# Substitutions in a minibinder against a sigma factor domain protein

The target is an RNA polymerase sigma factor 70 region 4 type 2 domain-containing protein from Micrococcaceae.

Target sequence: METRTQSDVDAPDRPDVEELHRLYSQNVYRFTYRRILDIDSAQQITNDVFRLAWHRNIPLGPEALPWLLVTAKKLVSNELRALNREKQLARKATEQHLAQRPENGSELGEQVQAILETLREKDREVLMLTYWDGLSTTEIASVLGCSLESIKSRLFRARKAFERKAPSSMLKGGSN

Starting binder sequence: MPDDDDLSPTERYRLVANMYYGGKLLGIADRDLIRALAEEWRAHAEAGDPEVRRVYDDIERDLR

Predicted complex (target, then binder):
Amino acid sequence: METRTQSDVDAPDRPDVEELHRLYSQNVYRFTYRRILDIDSAQQITNDVFRLAWHRNIPLGPEALPWLLVTAKKLVSNELRALNREKQLARKATEQHLAQRPENGSELGEQVQAILETLREKDREVLMLTYWDGLSTTEIASVLGCSLESIKSRLFRARKAFERKAPSSMLKGGSN
Amino acid sequence: MPDDDDLSPTERYRLVANMYYGGKLLGIADRDLIRALAEEWRAHAEAGDPEVRRVYDDIERDLR
Repeated sequence: METRTQSDVDAPDRPDVEELHRLYSQNVYRFTYRRILDIDSAQQITNDVFRLAWHRNIPLGPEALPWLLVTAKKLVSNELRALNREKQLARKATEQHLAQRPENGSELGEQVQAILETLREKDREVLMLTYWDGLSTTEIASVLGCSLESIKSRLFRARKAFERKAPSSMLKGGSN
Repeated sequence: MPDDDDLSPTERYRLVANMYYGGKLLGIADRDLIRALAEEWRAHAEAGDPEVRRVYDDIERDLR
């Protein structure tokens, strides 16, 4: 029996992969966009991740999201090499994005973004996976290939690094 | 020009996500901030912007 049998069925149902897409496509997109800062590339890489998941018929389960994000990370690495030739354009686009919208009503959102951009990559990564993506420390350990204790320690350090760079006025509500 | 109506869905997500999740990270996400975020972003979530809707669902859950 060859793979041809699978391809002969016009629309083989992959209900696990369809559910993975529903559950995690936004996590994959956010993860990708945070690293590549290009909307079209992030959308395309996200599509490619789920195309690969579909081809491999990745099952639901605790290892699915780690697999998706590791796969996204590999595709981002390939895309970043291509984008290095246009590094100047990517920086100008990012600067224009920030500079052209200085008067939006959410100063907090832009301040948070600026602080995140000053952090070391590993500190930013664990904060984003924890707070923005809502992953448990166990899931983060799987994604990053680290021990649970290492992730707990890194998260503590990352929070401290973020707090040190935040203005005192931003920390006001935290004293509750 | 104006505003969040000119933002792409990804930019809208980034803005509201940073305000909400960043506020929680900083310990400043009190009920006044969370309520203001709910009011500000309700229309975008109701318009079917899926990236904003996920954050808005978290905000609404937090208000309960």

Every structure here is predicted, and every binding outcome is inferred from those models rather than measured.

## Helix 1 and the start of helix 3

Step 1 makes N18E and L26A in the starting binder, the first baseline. N18 hydrogen-bonds to target Q113, W132 and the G109 backbone and lies against V112, while L26 rests on target F162 and M170. Computed binding goes down sharply. No reliable bound arrangement emerges; a partly buried charge or lost hydrophobic contact could each be responsible.

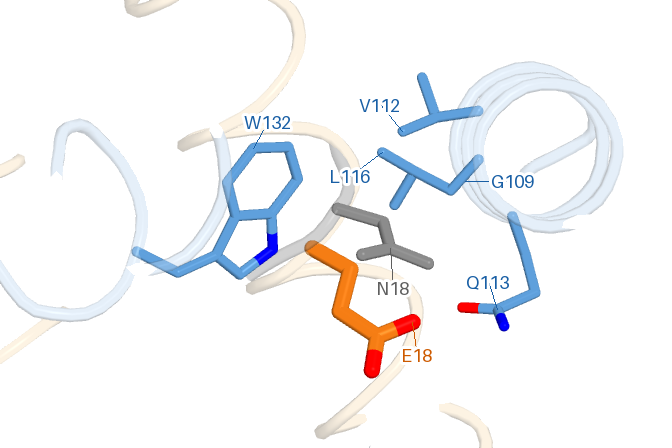
N18E near target G109, Q113 and W132, with the old side chain gray, the new one orange and target residues blue. Here and below, any dashes link polar atoms that lie close in one sampled model; the text goes by what most predictions agree on, which may be fewer bonds.

Step 2 combines P50I and E51G in helix 3. P50 has no consistent partner, and E51 grazes target Q26, Y29 and R30. The modelled interface improves greatly, and this variant becomes the baseline. I50 meets target I39, and G51 brushes target Y33. Added nonpolar contact or a better-seated helix may help, but neither substitution is tested alone.

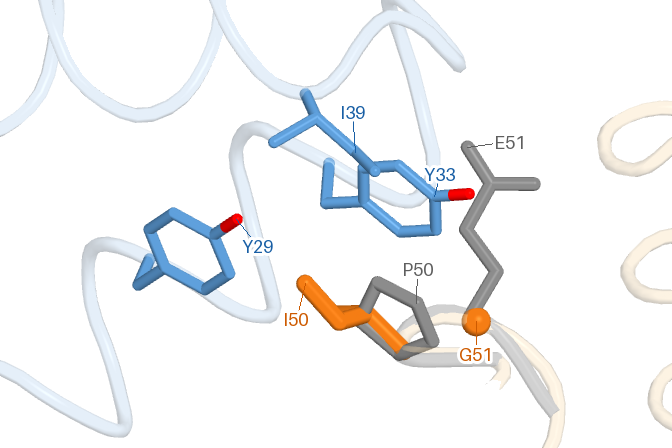
P50I and E51G beside target Y29, Y33 and I39.

## Helix 1 and the adjoining loop

Step 3 pairs N18L, at the hydrogen-bonding asparagine, with L33D in helix 2, where the leucine only skims target L108. Computed binding falls far below the baseline. The binder cannot be placed with confidence. Leucine cannot reproduce the amide's hydrogen bonds, although D33 could also disturb the binder's fold.

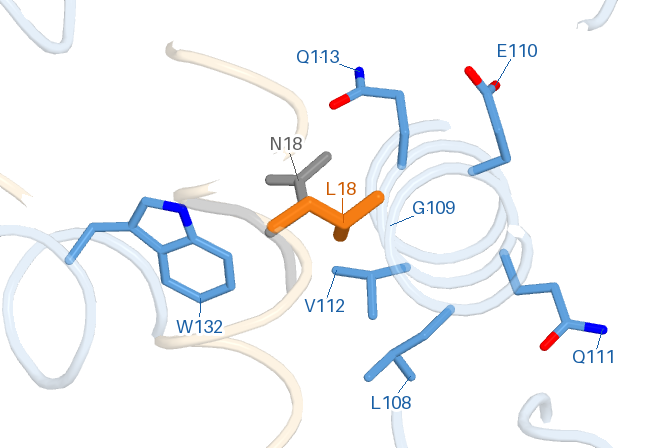
N18L among target G109, V112, Q113 and W132.

In step 4, N18V alone replaces the amide that links target G109, Q113 and W132. The modelled interface deteriorates severely. Again there is no dependable pose, suggesting that this site needs a compact, neutral group able to donate and accept hydrogen bonds.

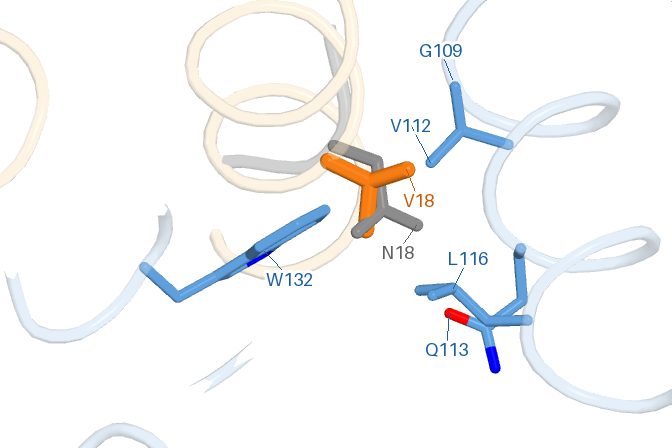
N18V facing target G109, V112, Q113 and W132.

Step 5 introduces I28Q in the loop after helix 1, where isoleucine contacts target L108 and L171. Computed binding drops steeply. The binder's placement becomes uncertain, probably because a polar amide suits these leucines poorly.

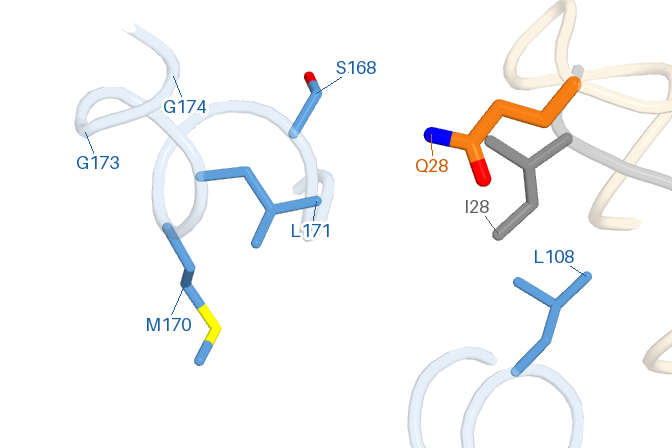
I28Q near target L108, M170 and L171.

Step 6, L26V, shortens the helix 1 side chain lying on target F162 and M170. The result is a large deterioration of the modelled interface. V26 keeps both partners and adds target L171, so the contacts alone do not explain the loss. Leucine may fill the space better or support the helix better than branched valine.

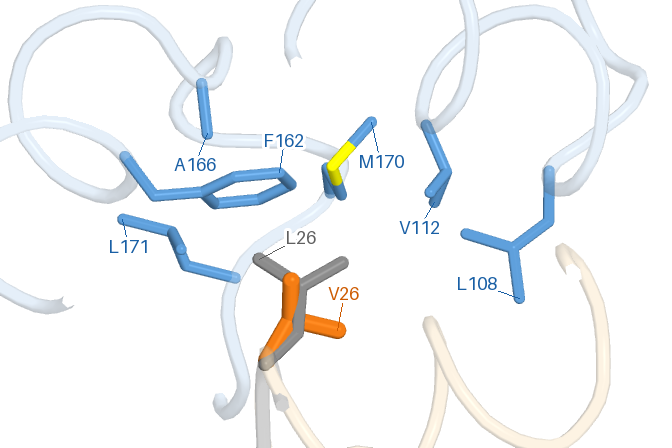
L26V against target F162, M170 and L171.

Step 7 applies I28M to the loop residue touching target L108 and L171. Computed binding goes down. M28 trades those partners for target M170, and binder L25 gains contact with target R159. Since both glutamine and methionine fare worse, isoleucine's shape may matter along with its hydrophobicity.

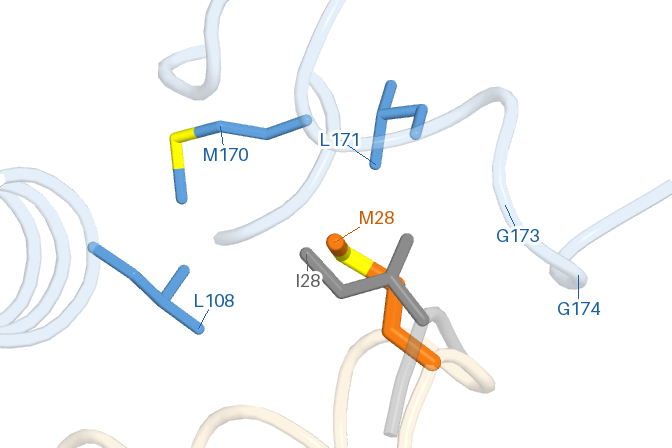
I28M beside target L108, M170 and L171.

## Contacts across the three helices

Step 8 makes R54F in helix 3, where the arginine sits near the like charge of target R30. Computed binding goes up, and F54 joins the baseline. Its ring lies against target Y29, R30 and Y33, and its backbone hydrogen-bonds to R30. Replacing repulsion with aromatic packing apparently outweighs losses elsewhere: binder R14 leaves target Q113, M19 leaves target L108, and N18 loses its bond to target W132.

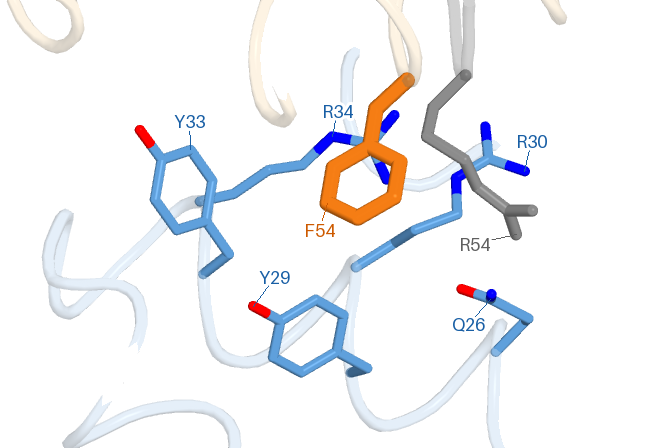
R54F with target Y29, R30 and Y33.

Step 9 places G22L in helix 1, where glycine lightly touches target V112 and W132. The modelled interface deteriorates greatly. No convincing complex is predicted, likely because the helix approaches the target too closely to fit a leucine.

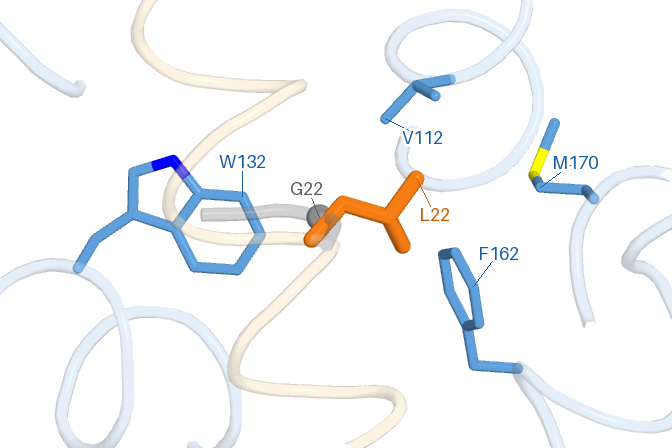
G22L near target V112, W132 and F162.

Step 10, E40R, reverses the charge of a helix 2 residue with no persistent target contact. The modelled interface improves, and the substitution is carried forward. R40 only grazes target G105, while binder L15 gains contact with target G109 and N18 regains its bond to target W132. So little direct contact suggests an electrostatic or indirect benefit.

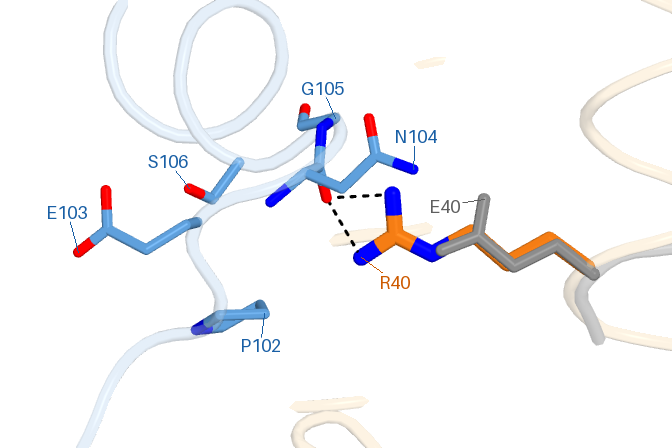
E40R alongside target residues P102 to S106.

## The aromatic surfaces around target R30 and Y131

Step 11 combines L25I with the reversion F54R. L25 in helix 1 nestles among target L127, Y131, W132 and F162, and F54 covers target Y29, R30 and Y33. Computed binding goes down. I25 keeps the same partners and binder L26 gains target E163, but R54 exchanges the ring's packing for a hydrogen bond to target Q26. Step 8 makes the reversion the likelier cause.

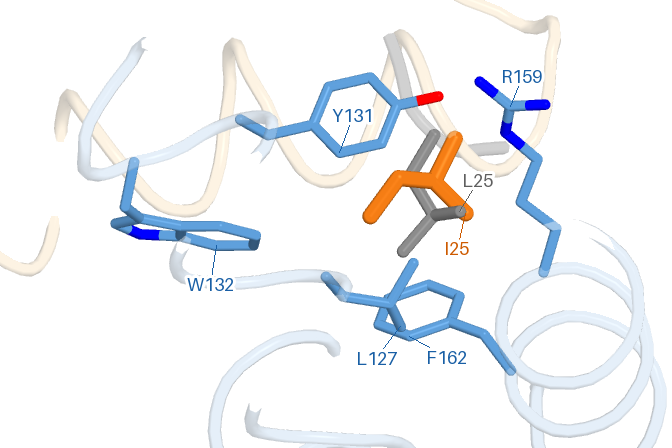
L25I among target L127, Y131, W132 and F162.

Step 12 makes Y21W and R40H. Y21 in helix 1 hydrogen-bonds to target R30 and leans on target Y131 and W132; R40 skims target G105. Computed binding falls sharply. W21 retains the aromatic contacts without the hydrogen bond, H40 has no regular partner, and binder L26 adds target L171. The missing hydroxyl may matter, but the two substitutions' effects cannot be separated.

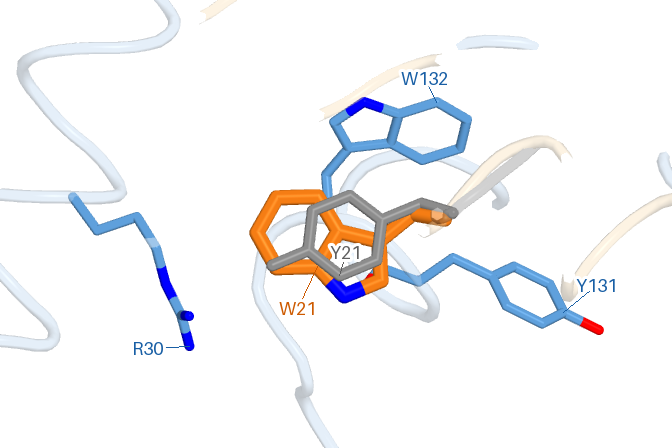
Y21W beside target R30, Y131 and W132.

Step 13 joins F54W with D58E in helix 3. F54 contacts target Y29, R30 and Y33, and D58 forms a salt bridge with R30. Computed binding is essentially unchanged, so the baseline stays. E58 preserves the bridge, and W54 keeps target Y29 and R30 but loses Y33. This patch seems to tolerate a larger ring and a longer acid together.

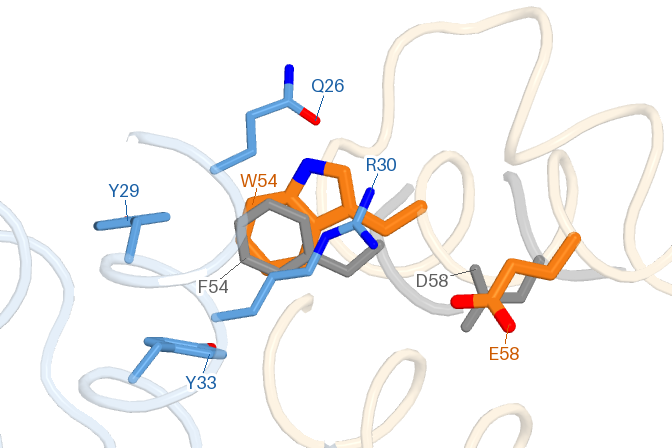
F54W and D58E near target Y29, R30 and Y33.

In step 14, Y21R replaces the tyrosine spanning target R30, Y131 and W132. The modelled interface deteriorates severely. The binder has no trustworthy pose, plausibly because arginine removes the ring and brings positive charge toward target R30.

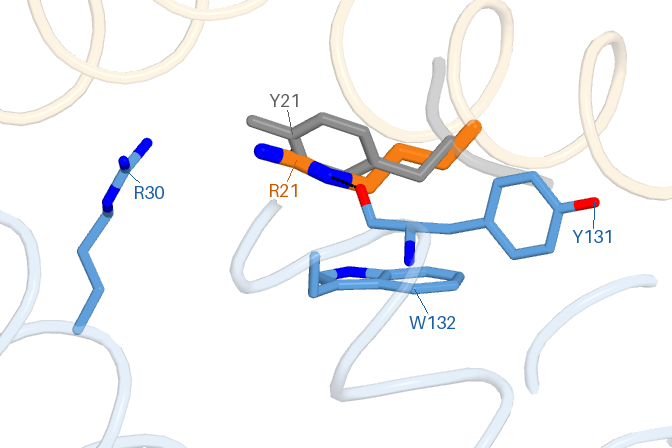
Y21R facing target R30, Y131 and W132.

Step 15 tests L25I alone, at the leucine contacting target L127, Y131, W132 and F162. Computed binding holds about level, and the baseline keeps leucine. I25 reaches the same residues; binder K24 gains target Y131, and N18 loses its bond to target W132. Either isomer appears to fit, which further implicates F54R in step 11.

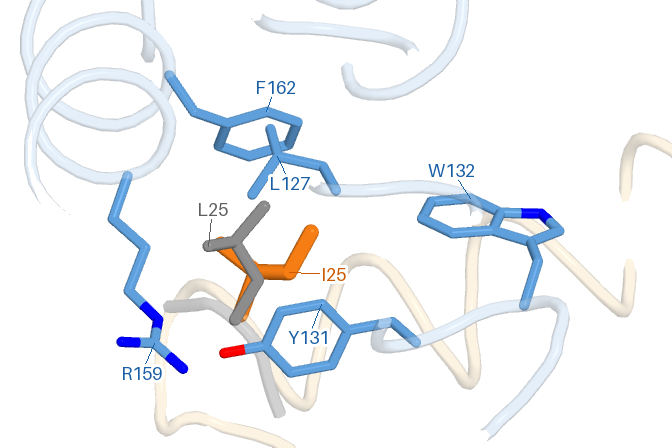
L25I with target L127, Y131, W132 and F162.

## The N-terminal half of helix 1

Step 16 makes T10S, where threonine touches target L37 and hydrogen-bonds to its backbone. The modelled interface is about as good as before, and T10 is retained. S10 keeps the contact without the hydrogen bond, suggesting that this bond contributes little.

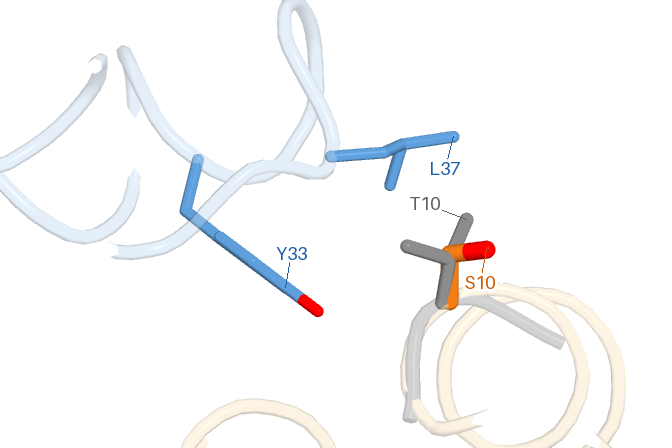
T10S near target Y33 and L37.

Step 17 combines L15K and M19Q, at residues resting on target G109 and L108, respectively. Computed binding goes down steeply. The prediction yields no reliable placement. Polar groups are probably costly to bury against this nonpolar stretch, though either substitution could dominate.

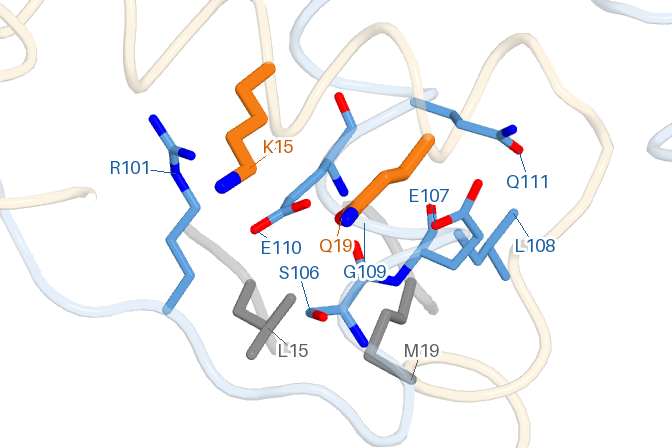
L15K and M19Q along target S106, L108 and G109.

## What the target favors

The best design is the baseline set in step 10. It carries E40R, P50I, E51G and R54F, and its computed binding is far above that of the start, with a confidently modelled interface.

Final binder sequence: MPDDDDLSPTERYRLVANMYYGGKLLGIADRDLIRALAERWRAHAEAGDIGVRFVYDDIERDLR

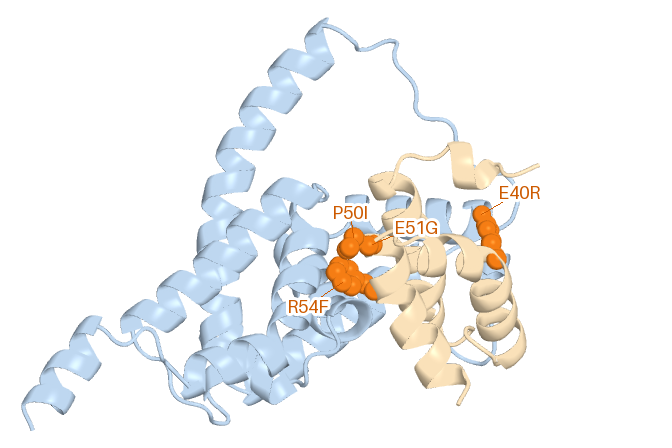
The final complex, with the target pale blue, the binder pale orange and side chains that differ from the start as orange spheres.

The predictions favor an interface carried by helix 1 and its adjoining loop. Binder N18 supplies a small, neutral amide for target Q113 and the G109 backbone, while its bond to W132 appears dispensable. Y21 offers a ring to target Y131 and W132 and a hydrogen bond to R30, and G22 leaves room for close approach. Around them, the models prefer nonpolar side chains: leucine or isoleucine at 25, leucine at 26, isoleucine at 28, and the L15 and M19 pair.

On helix 3, the predictions favor I50 together with G51, and an aromatic residue at 54 against target Y29 and R30, with an acid at 58 maintaining a salt bridge. Arginine is preferred to glutamate at binder position 40, and position 10 accepts threonine or serine. The models argue against placing positive charge beside target R30, putting bulk at 22, replacing N18, reshaping the side chains at 26 and 28, or setting polar groups against the surface around target L108.